The target, a putative gamma-glutamylcyclotransferase from Christiangramia (possibly one domain of it): MENLFVYGTLRDEKIRQNIFGRRIKGREDLLAGYEKYSIRIPDNSSGNFYPAIRPSKKEKSTVKGMVLRLKEEELSMADSYEGNSYFREKLKLQSGIIAWAYIGKK

The starting binder, a nanobody numbered sequentially along its chain: QVQLQESGGGLVQAGGSLRLSCAASGSIWSINSQGWYRQAPGKQREFVAISKQGKIKSAGSVKGRFTISRDNAKNTVYLQMNSLEPEDTAVYYCNVMRSKLMYWGQGTQVTVSA

This is the structural model for those sequences.
Amino acid sequence: MENLFVYGTLRDEKIRQNIFGRRIKGREDLLAGYEKYSIRIPDNSSGNFYPAIRPSKKEKSTVKGMVLRLKEEELSMADSYEGNSYFREKLKLQSGIIAWAYIGKK
Amino acid sequence: QVQLQESGGGLVQAGGSLRLSCAASGSIWSINSQGWYRQAPGKQREFVAISKQGKIKSAGSVKGRFTISRDNAKNTVYLQMNSLEPEDTAVYYCNVMRSKLMYWGQGTQVTVSA
């Protein structure tokens, strides 16, 4: 089982159900030292902006999200859904939970 | 816009084999993942197999029996299903993911008789 901290579209249970084929409940948590920003995804034809995170110079800066408990194959499905505009890193959340998080590449 | 069409389903006896195909049309190119899901009567849809950038993962229940493959020239994904069991009876759906977008086929029925 792997922990994934999500702060964007994967917070939507309907989206998670479509991707993972089961209901996955999240646990609210915070990520300190990061800040949210918006990106446009080049290979996404919707034209929408999507949230991403990057390290913040302000240590008090926090990102609100939730933690999902995923199987290894489900984490691979999340990678496929998020695409190449993000990379994953293991980070320590304010709760003390170690979780993967998707970080914007640019 | 991507459109997906599954084919190759049908009725087969336990122990038999089937090969499913998923033809993609529209703007399907590069870096997408392609995969298969299934939904049995009265159950939720479940993951079967996925291919991303040459890496393959499959569900534990089908590991060693099902093989996913991709023909990029034909924009087609295949699911080779061997040693079929009655528990494999389901509607099988092709899925394509592209950076926050998901596309689904209409499904093809696979029925495995005892």

The site combined helical target residues, including N18, I19, E73, M77 and S80 to E82, with a loop from I41 to S46 and the strand residues Y50 and Y86. The binder's CDR3 touched all three elements, while its CDR2 and framework met the helical part. All structures and binding effects described here were computed by a model, not measured in a laboratory.

The first trial was S99L, in CDR3. The serine hydrogen-bonded to target D43 and, through its backbone, to target N44. What happened to predicted binding was that it fell sharply from that of the starting design. The model could not place the binder reliably, so there were no new contacts to read. Leucine has no hydroxyl to offer D43, which may have been the cost.

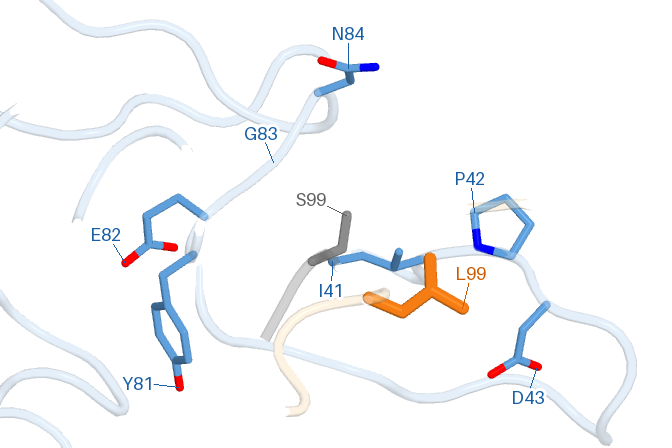
S99L near target I41, P42 and D43, with the old side chain in gray, the new one in orange and target residues in blue. Dashes in these pictures mark polar contacts in a single prediction; the text counts only contacts that most of the models share.

S99R replaced the same serine, the partner of target D43 and N44, with a long, positively charged side chain. Under this edit, modelled binding was much worse, again without a dependable binding geometry. Arginine can pair with aspartate, but it probably could not reproduce the serine's short-range bond.

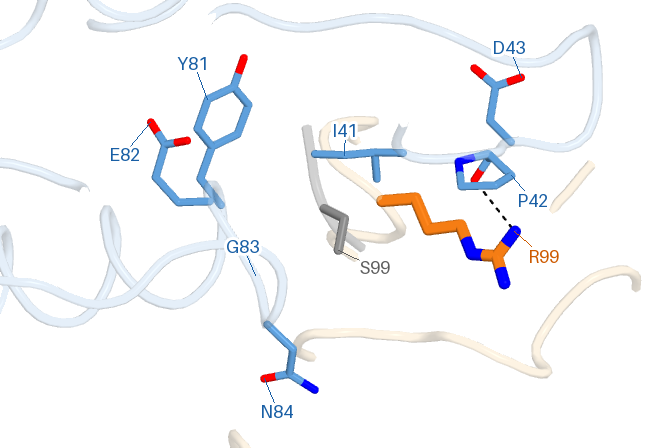
S99R near target D43, Y81 and E82.

K57T shortened a CDR2 lysine that lay against target E73. Per the model, it probably enhanced recognition of the target, and it became the running best. The threonine still touched E73, so the contacts did not explain the gain. The lysine had formed no salt bridge there, and a shorter side chain may have kept the contact with less flexibility to give up.

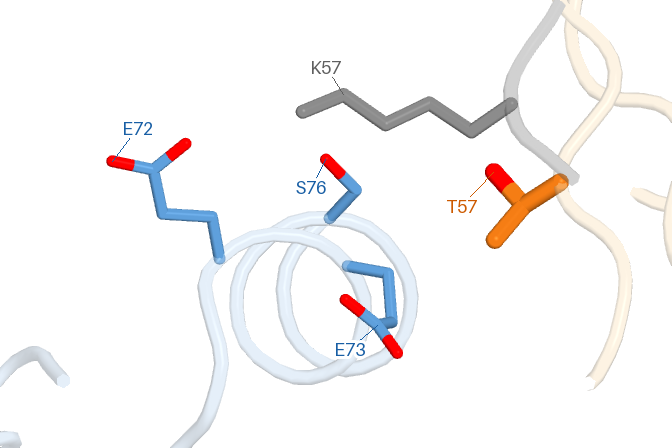
K57T beside target E72, E73 and S76.

K52R, added to K57T, changed a CDR2 lysine that rested on target S80. With this edit, the predicted complex seemed more tightly bound, and the double variant became the running best. The arginine kept S80, reached D79 and hydrogen-bonded to N84, while binder Q53 gained its own bond to N84. Arginine's longer reach and extra hydrogen-bond donors likely suited this polar patch.

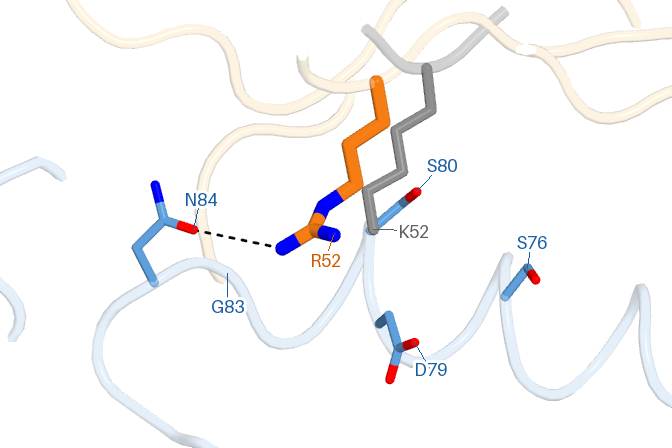
K52R beside target D79, S80 and N84.

Y103F removed the hydroxyl from a CDR3 tyrosine that only grazed target S45. What happened to predicted binding was that it stayed about level, and the edit was not kept. The phenylalanine made no lasting contact with the target, suggesting that the hydroxyl had contributed little.

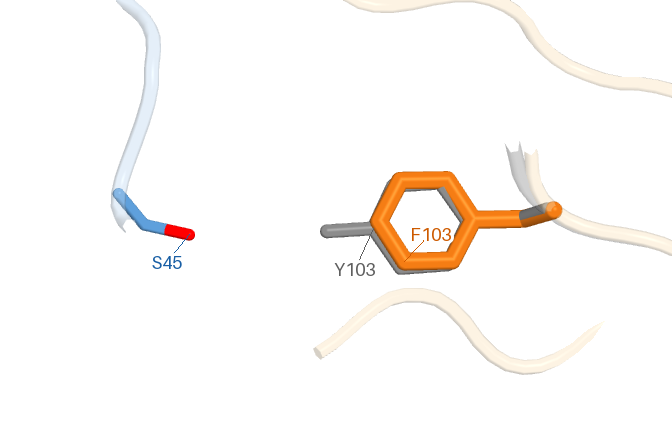
Y103F near target S45.

M97Y put an aromatic ring in place of a CDR3 methionine lying against target S80 and Y81. Under this edit, computed binding was far worse than in the running best. The tyrosine touched the same residues, but a hydrogen bond from binder framework R45 to target N18 disappeared. A rigid ring may have fitted less easily than the flexible methionine and shifted the binder.

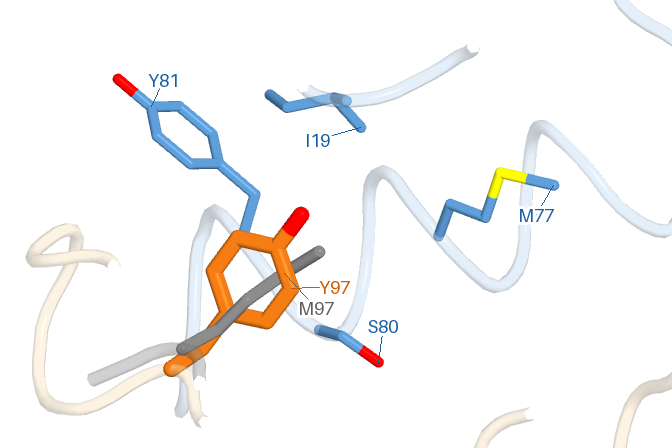
M97Y among target I19, M77, S80 and Y81.

K100M changed a CDR3 lysine that lay among target I41, Y50, Y81 and Y86, formed a salt bridge with E82 and shared a backbone hydrogen bond with Y81. Per the model, the edit probably impaired recognition severely. Methionine kept the three tyrosines and the backbone bond, but lost I41 and touched E82 without pairing with its charge. Binder R45 also lost target N18. A similar shape apparently could not make up for the missing amino group.

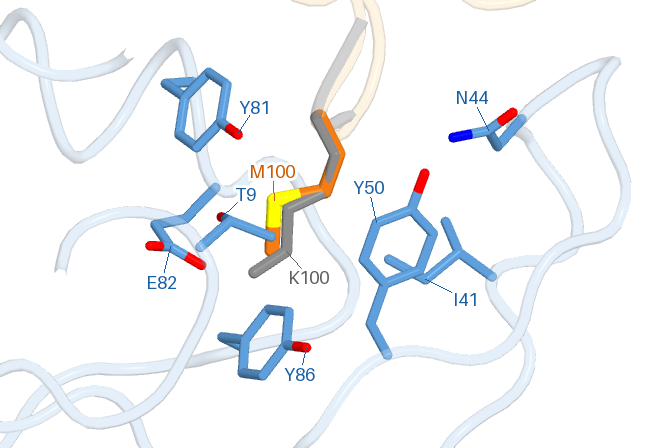
K100M among target Y50, Y81, E82 and Y86.

S99F placed a large ring where the serine bonded to target D43 and N44. With it, the modelled complex seemed more loosely bound. The phenylalanine lay against target I41, P42 and D43 but made neither hydrogen bond. Binder K100 gained a bond to target T9 and close contact with E82 while losing its backbone bond to Y81, and binder S30 and R45 lost target D43 and N18, respectively. The added nonpolar contact seemingly did not repay the disturbed hydrogen bonds.

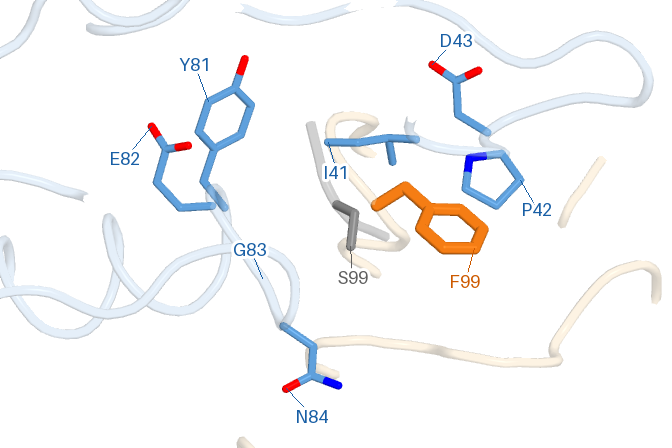
S99F beside target I41, P42 and D43.

S99A removed only the hydroxyl that the serine offered target D43. What happened to predicted binding was that it went down. The alanine touched target I41 and bonded to neither D43 nor N44, while binder R45 lost target N18 and binder M102 lost target Y81. Since even a small replacement fell short, bulk alone could not account for the results here, and the hydroxyl itself probably mattered.

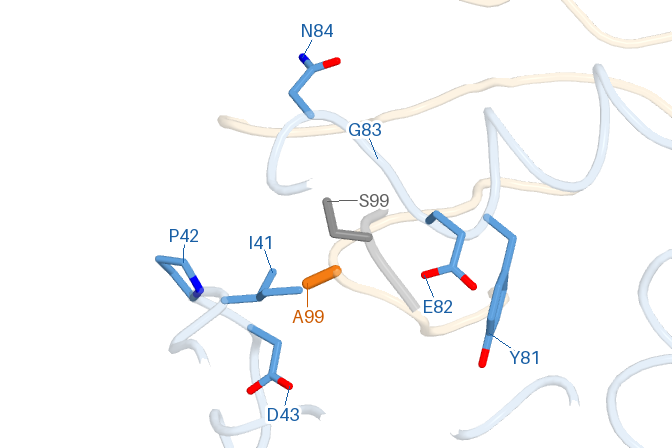
S99A near target I41 and D43.

K100R kept the positive charge of the lysine that paired with target E82 amid I41 and the three tyrosines. Under this edit, modelled binding was much worse. The arginine retained those side-chain contacts and added a hydrogen bond to Y86, but the backbone bond to Y81 was gone. Binder S99 and L101 both lost target N44, and binder M102 lost target Y81. Charge was evidently not enough, and the larger head group probably displaced the surrounding CDR3.

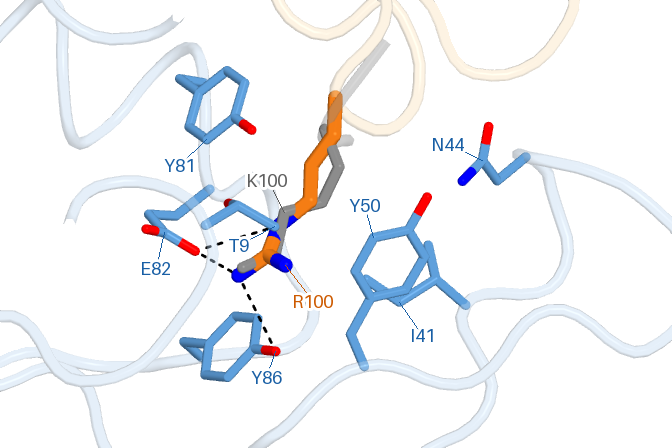
K100R among target Y50, Y81, E82 and Y86.

M97F put a ring with no hydroxyl in place of the methionine against target S80 and Y81. Per the model, it probably impaired recognition, though less than tyrosine had. The phenylalanine kept both contacts and added target I19, and binder S33 and T57 gained hydrogen bonds to target S80 and S76, respectively. However, binder R45 lost target N18, and binder S99 and L101 lost target N44. Both rings thus seemed to fit only at the expense of contacts elsewhere.

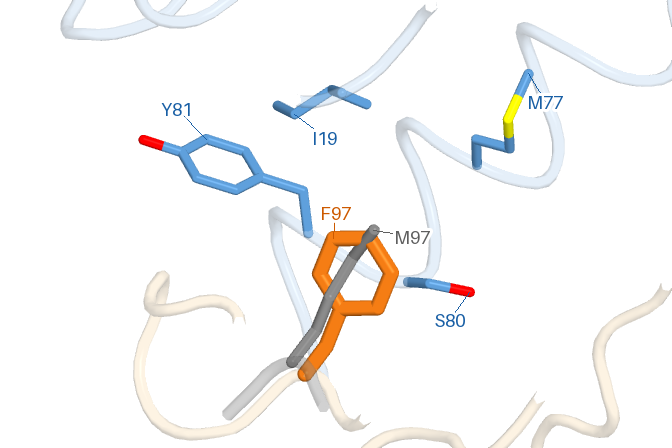
M97F among target I19, S80 and Y81.

L101N made a polar residue of the CDR3 leucine resting on target N44. With this edit, the predicted complex seemed less tightly bound. The asparagine found no stable partner on the target, binder S99 lost its backbone bond to N44, and binder M102 left target Y81. Although N44 is polar, the leucine's nonpolar surface may have helped hold CDR3 against it.

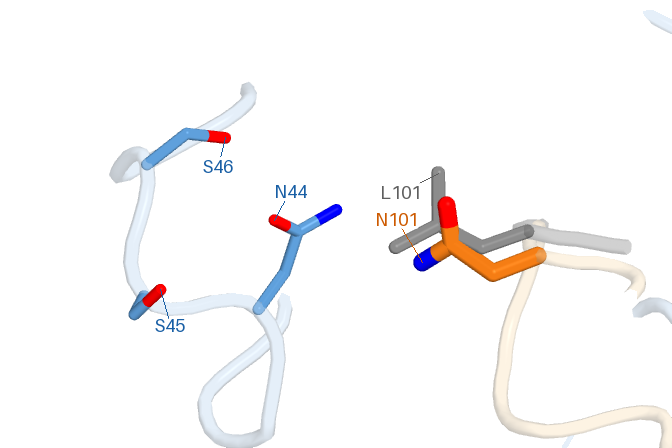
L101N near target N44, S45 and S46.

R98A truncated a CDR3 arginine that, in the running best, lay against target D43 and hydrogen-bonded to its backbone and to target S45. What happened to computed binding was that it dropped. The alanine no longer engaged the target, and other contacts held, so the loss likely reflected the arginine's own grip on that loop.

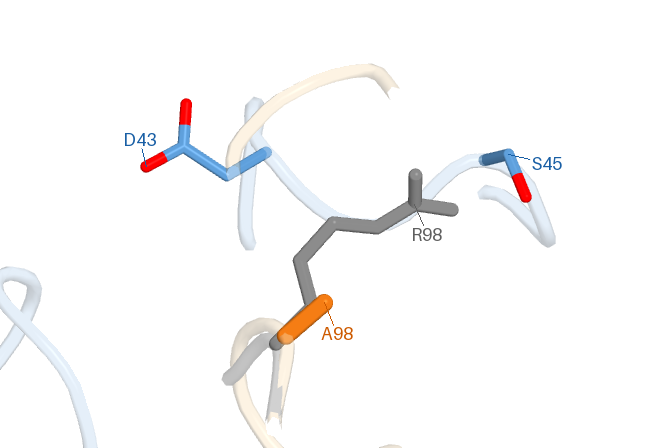
R98A near target D43 and S45.

M102T shortened a CDR3 methionine that spanned target N18, I19 and Y81. Under this edit, predicted binding was worse. The threonine touched only Y81, and binder R52 lost its bond to target N84. A short, branched, polar side chain was probably unable to cover the same partly hydrophobic patch.

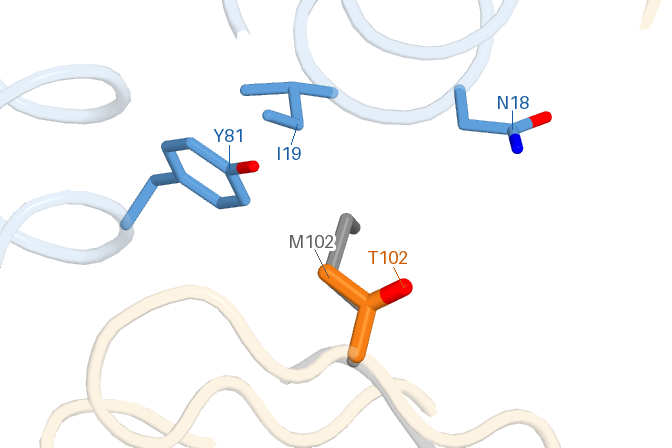
M102T beside target N18, I19 and Y81.

K100T put a short, neutral residue in place of the lysine that reached target E82 past I41 and the tyrosines. Per the model, it probably impaired recognition greatly, and no trustworthy arrangement of the complex emerged. Threonine had neither the reach nor the charge, and together the three replacements suggested that this pocket needed both lysine's slender shape and its charged tip.

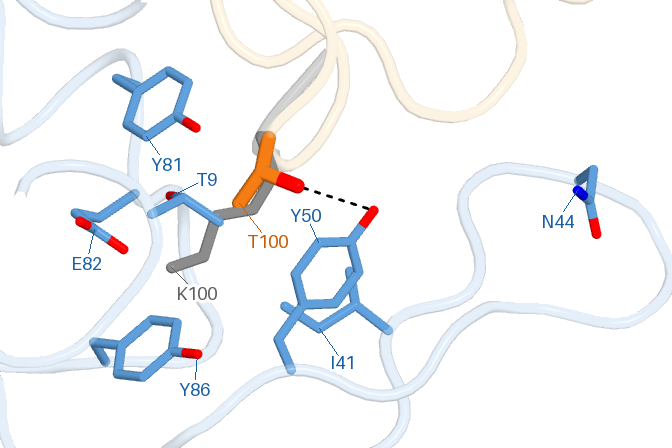
K100T among target I41, Y50, Y81, E82 and Y86.

Q34M replaced a CDR1 glutamine that had no consistent contact with the target. With this edit, the modelled complex seemed more tightly bound, and it became the running best. The methionine did not engage the target either, but binder I31 now touched target D43 and N84, and binder N32 hydrogen-bonded to D43. In exchange, binder S30, R52 and Q53 lost their respective contacts with target D43, D79 and N84. The effect was presumably indirect, perhaps through a resettling of CDR1.

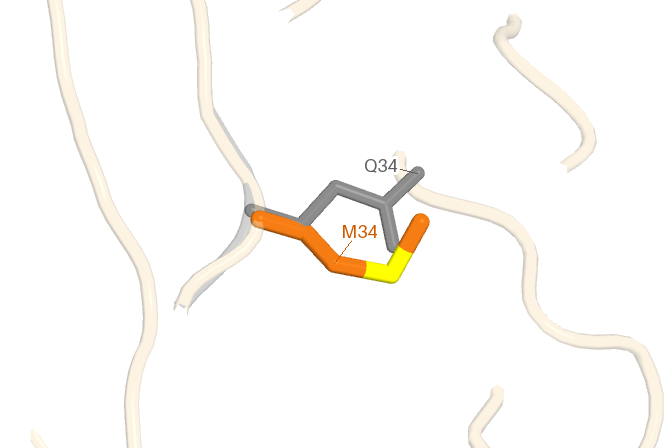
Q34M, with no target residue close enough to be drawn.

The best design overall carried K57T, K52R and Q34M. It was predicted to bind far better than the start, with an interface the model was confident in.

Its sequence: QVQLQESGGGLVQAGGSLRLSCAASGSIWSINSMGWYRQAPGKQREFVAISRQGKITSAGSVKGRFTISRDNAKNTVYLQMNSLEPEDTAVYYCNVMRSKLMYWGQGTQVTVSA

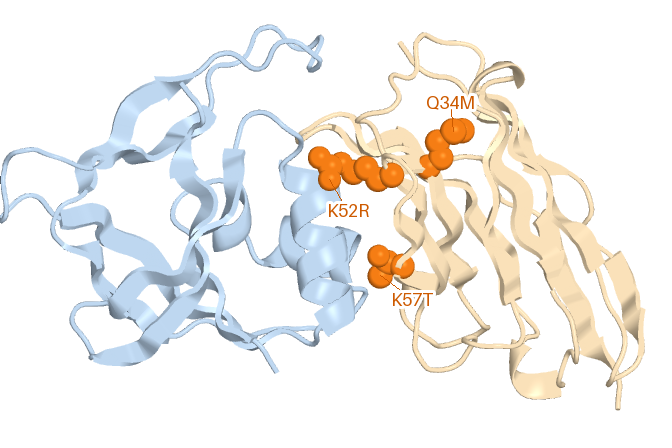
The whole final complex, with the target in pale blue, the binder in pale orange and the side chains that differ from the start as orange spheres.

For this target, the predictions favor keeping binder residues 97 to 102 intact. The most sensitive was K100, a slender, positive side chain running among the target's tyrosines to E82. Next to it, the models favor the small hydroxyl of S99 for target D43 and the long hydrogen-bond donor R98 for that residue's backbone. They also favor flexible, nonpolar M97 and M102 on either side, both touching target Y81, and L101 against target N44. Binder Y37, F47 and I50 supplied further contact with target I19 and M77 but were never varied.

Outside CDR3, the predictions favor arginine at binder position 52 to reach target N84, the shorter threonine at 57 beside target E73 and S76, and methionine at 34, which accompanied new CDR1 contacts with target D43. They disfavor rings at 97, loss of the serine at 99, truncation at 98, short polar residues at 101 and 102, and even a charge-preserving swap at 100. New contacts that came at the cost of CDR3's existing hydrogen bonds did not improve predicted binding.